Mutating a minibinder against a Bro-N domain-containing protein

The target was a Bro-N domain-containing protein from Bacteroidota, or possibly one domain of it.

Target sequence: MFIHYLTGRKLSTPKQSRVWFTAKQIATPALKKVIRQNRNKLEMEIAGILLTIADGKEVEEVKFCVGDVQDWLNKKGFRNHDTTAIRRILQNVWNLKPAANSNSYNQYKIGLDGTIYENTQKGRYFNMSMKAIEKINDS

Starting binder sequence: NIMSGMSKEEQRKYLQERLRRLMARAMYLMEMLRNTPRSNRYKRALTRPRLAIVMGSIRKVRAELRAL

The two are predicted to dock like this:
């Protein structure tokens, strides 16, 4: 957490503005390519975490909210994210739709030692199958 | 815990079915590695740890079966 804050001081304080601020600062195609490469890294990091949870818990699908994804990324030390970037990946890149209503779901939490814990949580969760996640990794 | 309150025979059947599913998942991942070209380093780098997790679970289930 603190490492991301200190690293982010070069750009701006708010995480969302750091991402968009960098995109607006970059006038050249080469710099825009670097920003797109960082989003690809975030997308693949999320996919890798989901696959790890599915294999470790021996399940075929994972339910989650954006907050869960943030927690997972933070626990792995991947600080270059914000809720807007995550939501864009889930809804616009992966074409996922959240549940129509807030309902209970099996939430996964990752401990400091890498252990995957389960919790009952309520929210408009996304649901992603292992096979759909694998298609994302086929690029 | 799903095994709480099970008889030893129920535990054996539960572990045998879990082992069957884990072995199928391991075979699936091994086939995925076989079919993934070496140039797709990212997919291979993600798939190898997945197989390791599943193989570890297989070893644990086999040990639990031997202990019954």
């Amino acid at each position: 957490m603190f490492i991301h804050y200190l690293t982010g001081r070069k750009l701006s304080t708010p995480k969302q503005s750091r991402v968009w601020f960098t995109a607006k600062q970059i006038a050249t195609p080469a710099l825009k390519k670097v920003i797109r490469q960082n989003r690809n890294k975030l997308e693949m990091e999320i996919a890798g975490i989901l696959l790890t949870i599915a294999d470790g818990k021996e399940v075929e699908e994972v339910k989650f909210c954006v907050g869960d994804v943030q927690d997972w990324l933070n626990k792995k030390g991947f600080r270059n994210h914000d809720t807007t970037a995550i939501r864009r990946i889930l809804q616009n890149v992966w074409n996922l739709k959240p549940a129509a209503n807030s309902n209970s779901y099996n939430q996964y939490k990752i401990g400091l030692d890498g252990t995957i814990y389960e919790n009952t949580q309520k929210g408009r969760y996304f649901n992603m199958s292992m096979k759909a996640i694998e298609k994302i990794n086929d690029s | 815990n799903i095994m709480s309150g099970m008889s030893k025979e129920e535990q054996r059947k539960y572990l045998q079915e879990r082992l069957r599913r884990l072995m199928a998942r391991a075979m699936y991942l091994m086939e995925m590695l076989r079919n993934t070209p070496r140039s797709n380093r990212y997919k291979r780098a993600l798939t190898r740890p997945r197989l390791a997790i599943v193989m570890g679970s297989i070893r644990k289930v086999r040990a639990e079966l031997r202990a019954l």

All structures and changes in binding were predicted by computation, and none was checked by measurement.

The first mutant combined N40H, Y42R, K43R and L46F, and it underperformed in silico against the starting design, the initial reference. On binder helix 2, Y42 had touched target M44, K43 had paired with target D138, and L46 had rested against target N137. The mutant docked differently: both new arginines paired with target E58, F46 met target E58, V59 and M130, and H40 in the loop had no lasting partner. The new arrangement apparently did not compensate for the old, but no single mutation could be blamed.

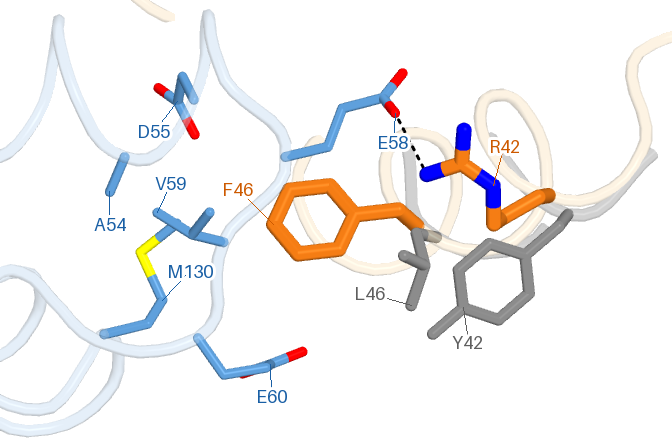
L46F and Y42R near target D55, E58, V59 and M130, with the old binder laid onto the new pose (old side chains gray, new ones orange, target residues blue). Only one of the repeated predictions is pictured each time, with dashes for its possible hydrogen bonds; some don't hold up in repeat predictions, and the text doesn't count them.

M30R, on helix 1, was predicted to bind much more weakly. The mutant could not be placed reliably on the target, although M30 had made no stable contact with it. The contacts did not explain this result.

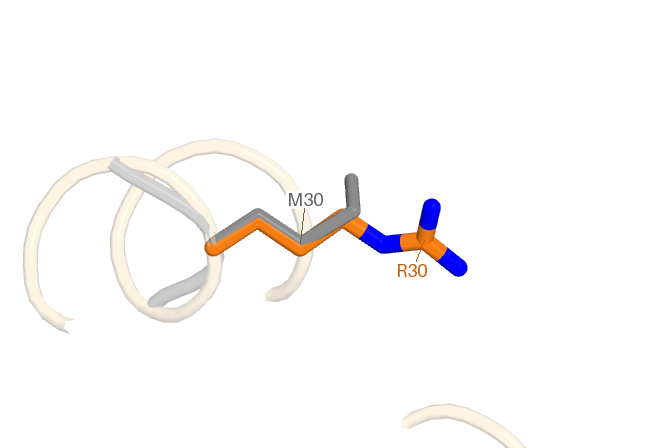
M30R, overlaid on the reference pose.

The predicted effect of L46H was strongly negative. Leucine had leaned on target N137, and with histidine no dependable binding mode emerged. A polar ring may have been a poor substitute for a flexible hydrocarbon side chain here.

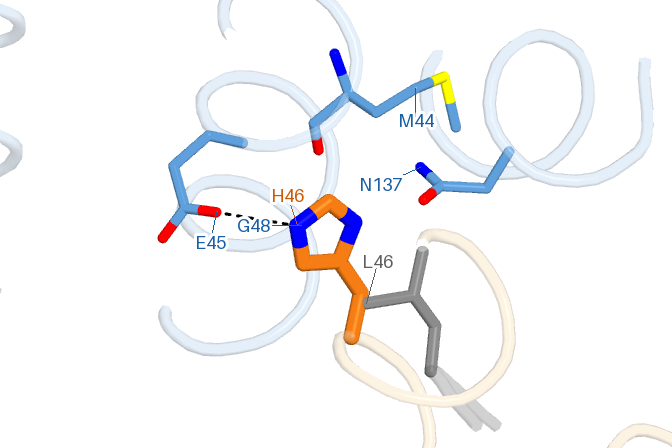
L46H near target M44, E45, G48 and N137.

Y42H was predicted to bind more tightly, and this mutant became the reference. Histidine kept the tyrosine's packing against target M44 but lost its hydrogen bond to that residue's backbone, while binder L46 gained contact with M44. The smaller ring may have let this end of helix 2 settle more comfortably.

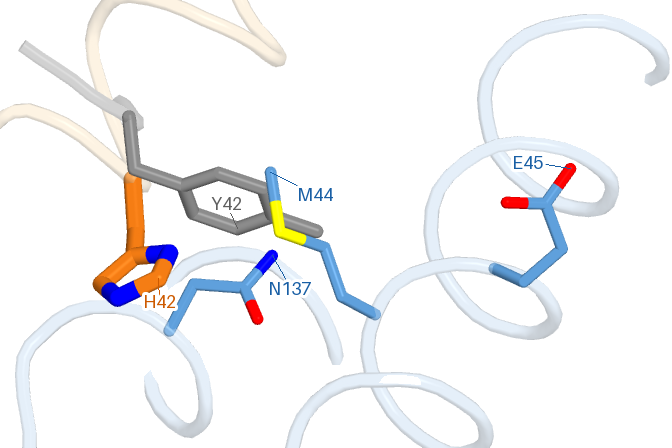
Y42H beside target M44, E45 and N137.

Together, M30R, M32I, P49L and S57T outperformed the reference in silico, and all four were carried forward. I32 only grazed target E134, where methionine had packed, and T57 brushed target G56 where serine had brushed E58. Positions 30 and 49 had no regular partner before or after. Elsewhere, binder R18 gained a hydrogen bond to the backbone of target G56, though near the like-charged target K57, and binder R21 reached target E58. Helix 2 lost contact with target M44 and T52.

Replacing proline may have steadied helix 2, but P49L was never tested alone. M30R, predicted to be so harmful by itself, was tolerated here, suggesting that its effect depended on the surrounding sequence.

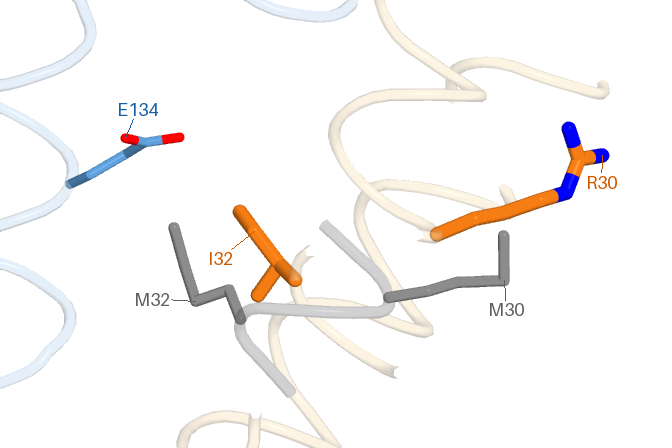
M32I and M30R, with target E134.

K60E was predicted to be harmless but brought no gain, so it was not kept. Neither side chain at this helix 2 position engaged the target, which probably explains why even a charge reversal mattered little.

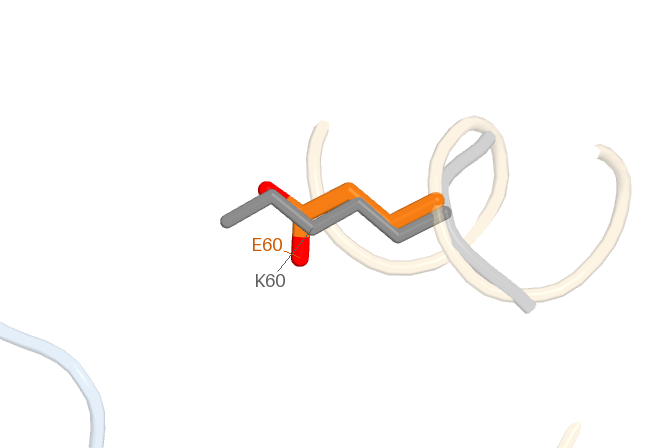
K60E on the binder.

With L22N, predicted binding became far weaker. L22 on helix 1 had lain against target E58, and the mutant yielded no convincing complex. Glutamate has a hydrocarbon stem beneath its charge, which leucine can cover and the polar asparagine probably could not.

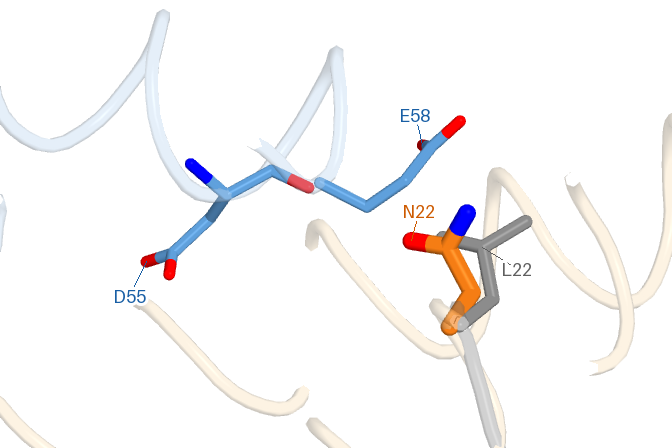
L22N near target D55 and E58, overlaid on the reference pose.

Y28R had a large positive predicted effect and entered the reference. The tyrosine on helix 1 had packed against target M130, K131 and E134 and hydrogen-bonded to E134. Arginine formed a salt bridge with E134 and still lay along K131, so the new charge pair seemingly outweighed repulsion from that lysine. On helix 2, H42, L46 and L49 gained contacts with target M44, G48 and T52, respectively, while binder R18 and R21 gave up their recently acquired ones. This reseating may also have contributed.

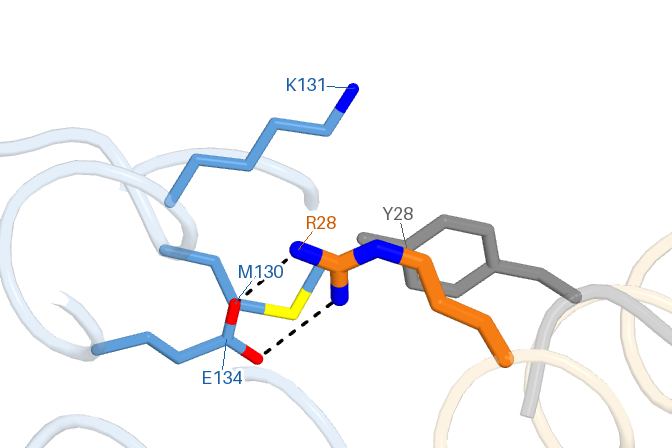
Y28R beside target M130, K131 and E134.

N40D left predicted binding about the same, and the reference stood. The loop asparagine had only skimmed target N137, and aspartate found no steady partner, so there seemed to be little to lose.

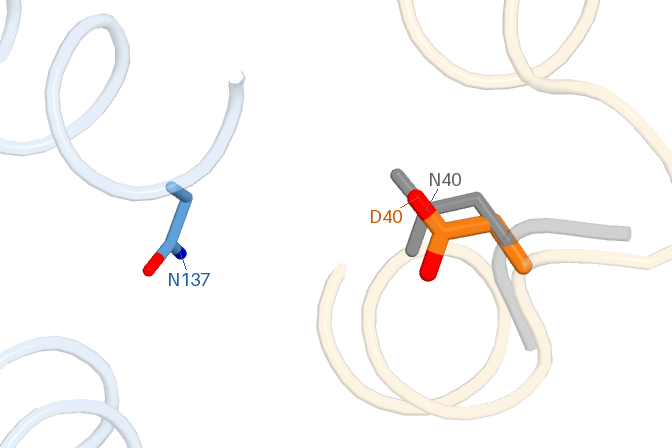
N40D near target N137.

A mutant carrying R25Y, N40L, R50Y and V54K underperformed severely in silico and had no reliable placement. Binder R25 had formed salt bridges with target D55 and E60 and a hydrogen bond to the backbone of target V59. Binder R50 had bridged target D55 and E134, and binder V54 had sat against D55. Losing both positive charges from this acidic patch was a plausible cause, although their effects could not be separated from those of V54K and N40L.

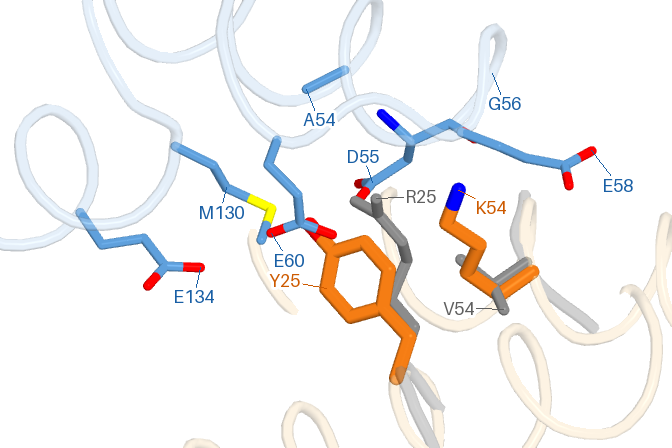
R25Y and V54K near target D55, E58, E60 and E134, overlaid on the reference pose.

The predicted effect of K60Q was neutral, and lysine was retained. Like lysine and glutamate before it, glutamine made no sustained contact with the target.

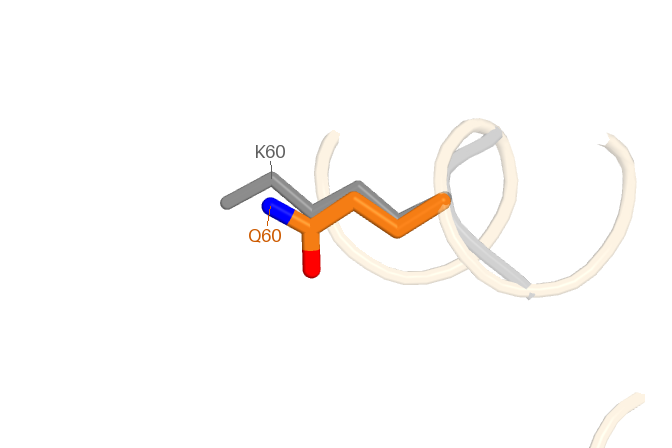
K60Q on the binder.

L22H, K43H, R50G and T57N were together predicted to be very harmful, leaving no credible bound structure. They replaced the leucine covering target E58, the lysine paired with target D138, the arginine linking target D55 and E134, and a threonine that only grazed E58. Glycine may also have loosened helix 2. The share of each mutation remained unknown.

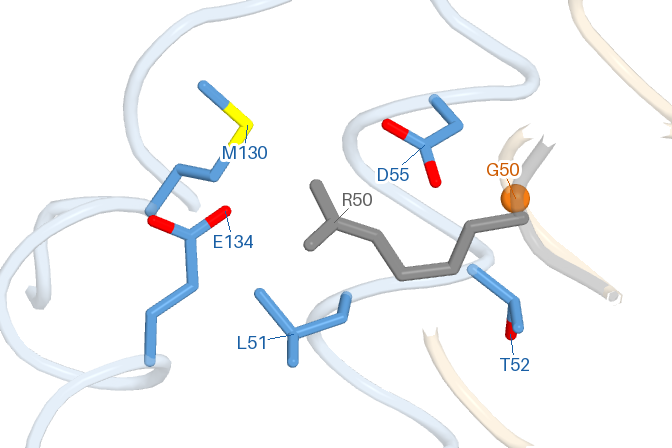
R50G near target L51, D55 and E134, overlaid on the reference pose.

T57S, a return to the starting residue, performed on a par with the reference in silico and was not adopted. Both small hydroxyl side chains made only glancing contact with target E58. In this background, threonine's extra methyl group appeared unimportant.

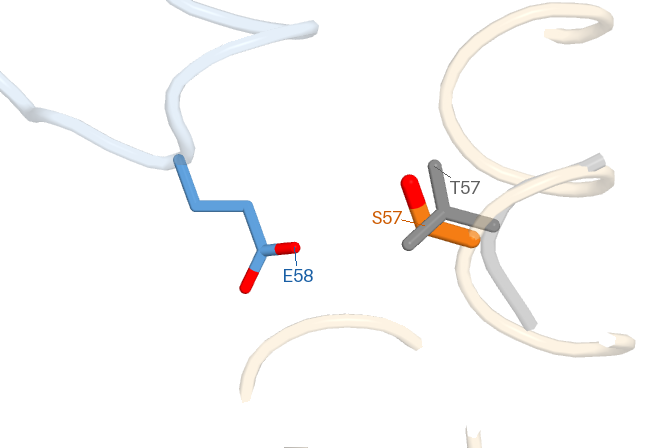
T57S near target E58.

The R50K mutant was predicted to bind far more weakly. From helix 2, arginine had packed against target L51 and D55 while forming salt bridges to both D55 and E134. Lysine preserved the charge, yet gave no trustworthy pose. Charge alone therefore seemed insufficient: arginine's longer reach and broad guanidinium group were probably needed to hold two carboxylates at once.

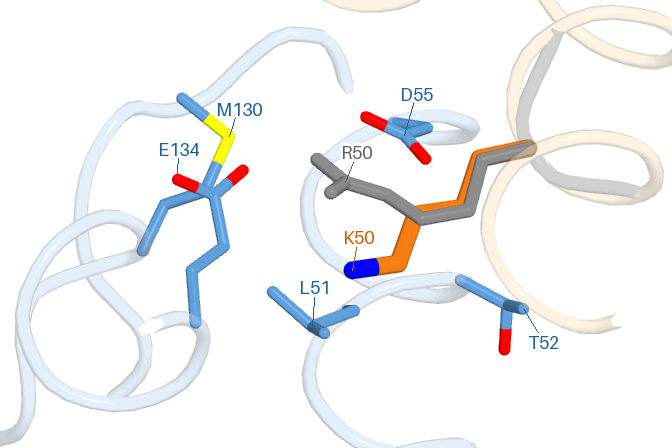
R50K near target L51, D55 and E134, overlaid on the reference pose.

R28E was predicted to be harmful. The salt bridge to target E134 and the packing against target K131 disappeared, and glutamate formed no lasting contact in their place. Although K131 offered an opposite charge, repulsion from E134 may have kept it away.

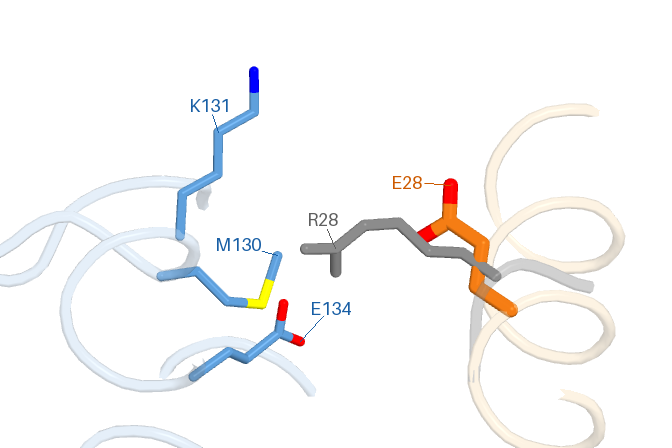
R28E beside target M130, K131 and E134.

Combining R18K, R25F, K43R and L46K had a strongly negative predicted effect, and the binder's position became uncertain. R18K and K43R preserved the charges that had paired with target E58 and D138, but altered their geometry. Phenylalanine could not reproduce R25's salt bridges to target D55 and E60, and L46K put a charge where leucine had rested on target G48. The latter two looked the likelier causes, though neither was isolated.

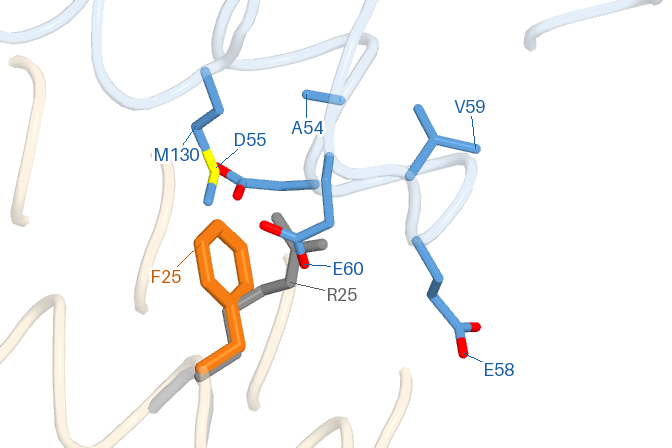
R25F near target D55, E58, V59, E60 and M130, overlaid on the reference pose.

The best design carried Y28R, M30R, M32I, Y42H, P49L and S57T. It was predicted to bind much more tightly than the starting binder, through a confidently modelled interface.

Final binder sequence: NIMSGMSKEEQRKYLQERLRRLMARAMRLREILRNTPRSNRHKRALTRLRLAIVMGTIRKVRAELRAL

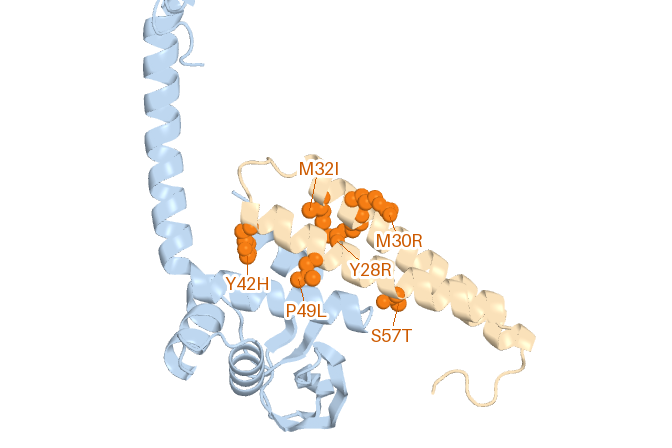
The final complex, with the target pale blue, the binder pale orange and side chains that differ from the start as orange spheres.

Overall, the predictions favored a binder that met this target's acidic surface with arginines: R18 at target E58, R25 at target D55 and E60, R28 at target E134, and R50 between target D55 and E134. Binder K43 added a salt bridge to target D138. Single mutations supported arginine at 28 and 50, whereas the case for the others rested on contacts and combined mutations. Around these charges, the favored binder packed L22 against target E58 and laid the nonpolar L46, L49, I53 and V54 along the target helix from G48 to D55, with histidine preferred to tyrosine at binder position 42, beside target M44.

The predictions argued against polar replacements for L22 or L46, glutamate at 28, and even lysine at 50. Every combination that removed R25 also fared poorly. The single mutations tried at binder positions 40, 57 and 60 made little difference, marking these as the likeliest places to tolerate variation.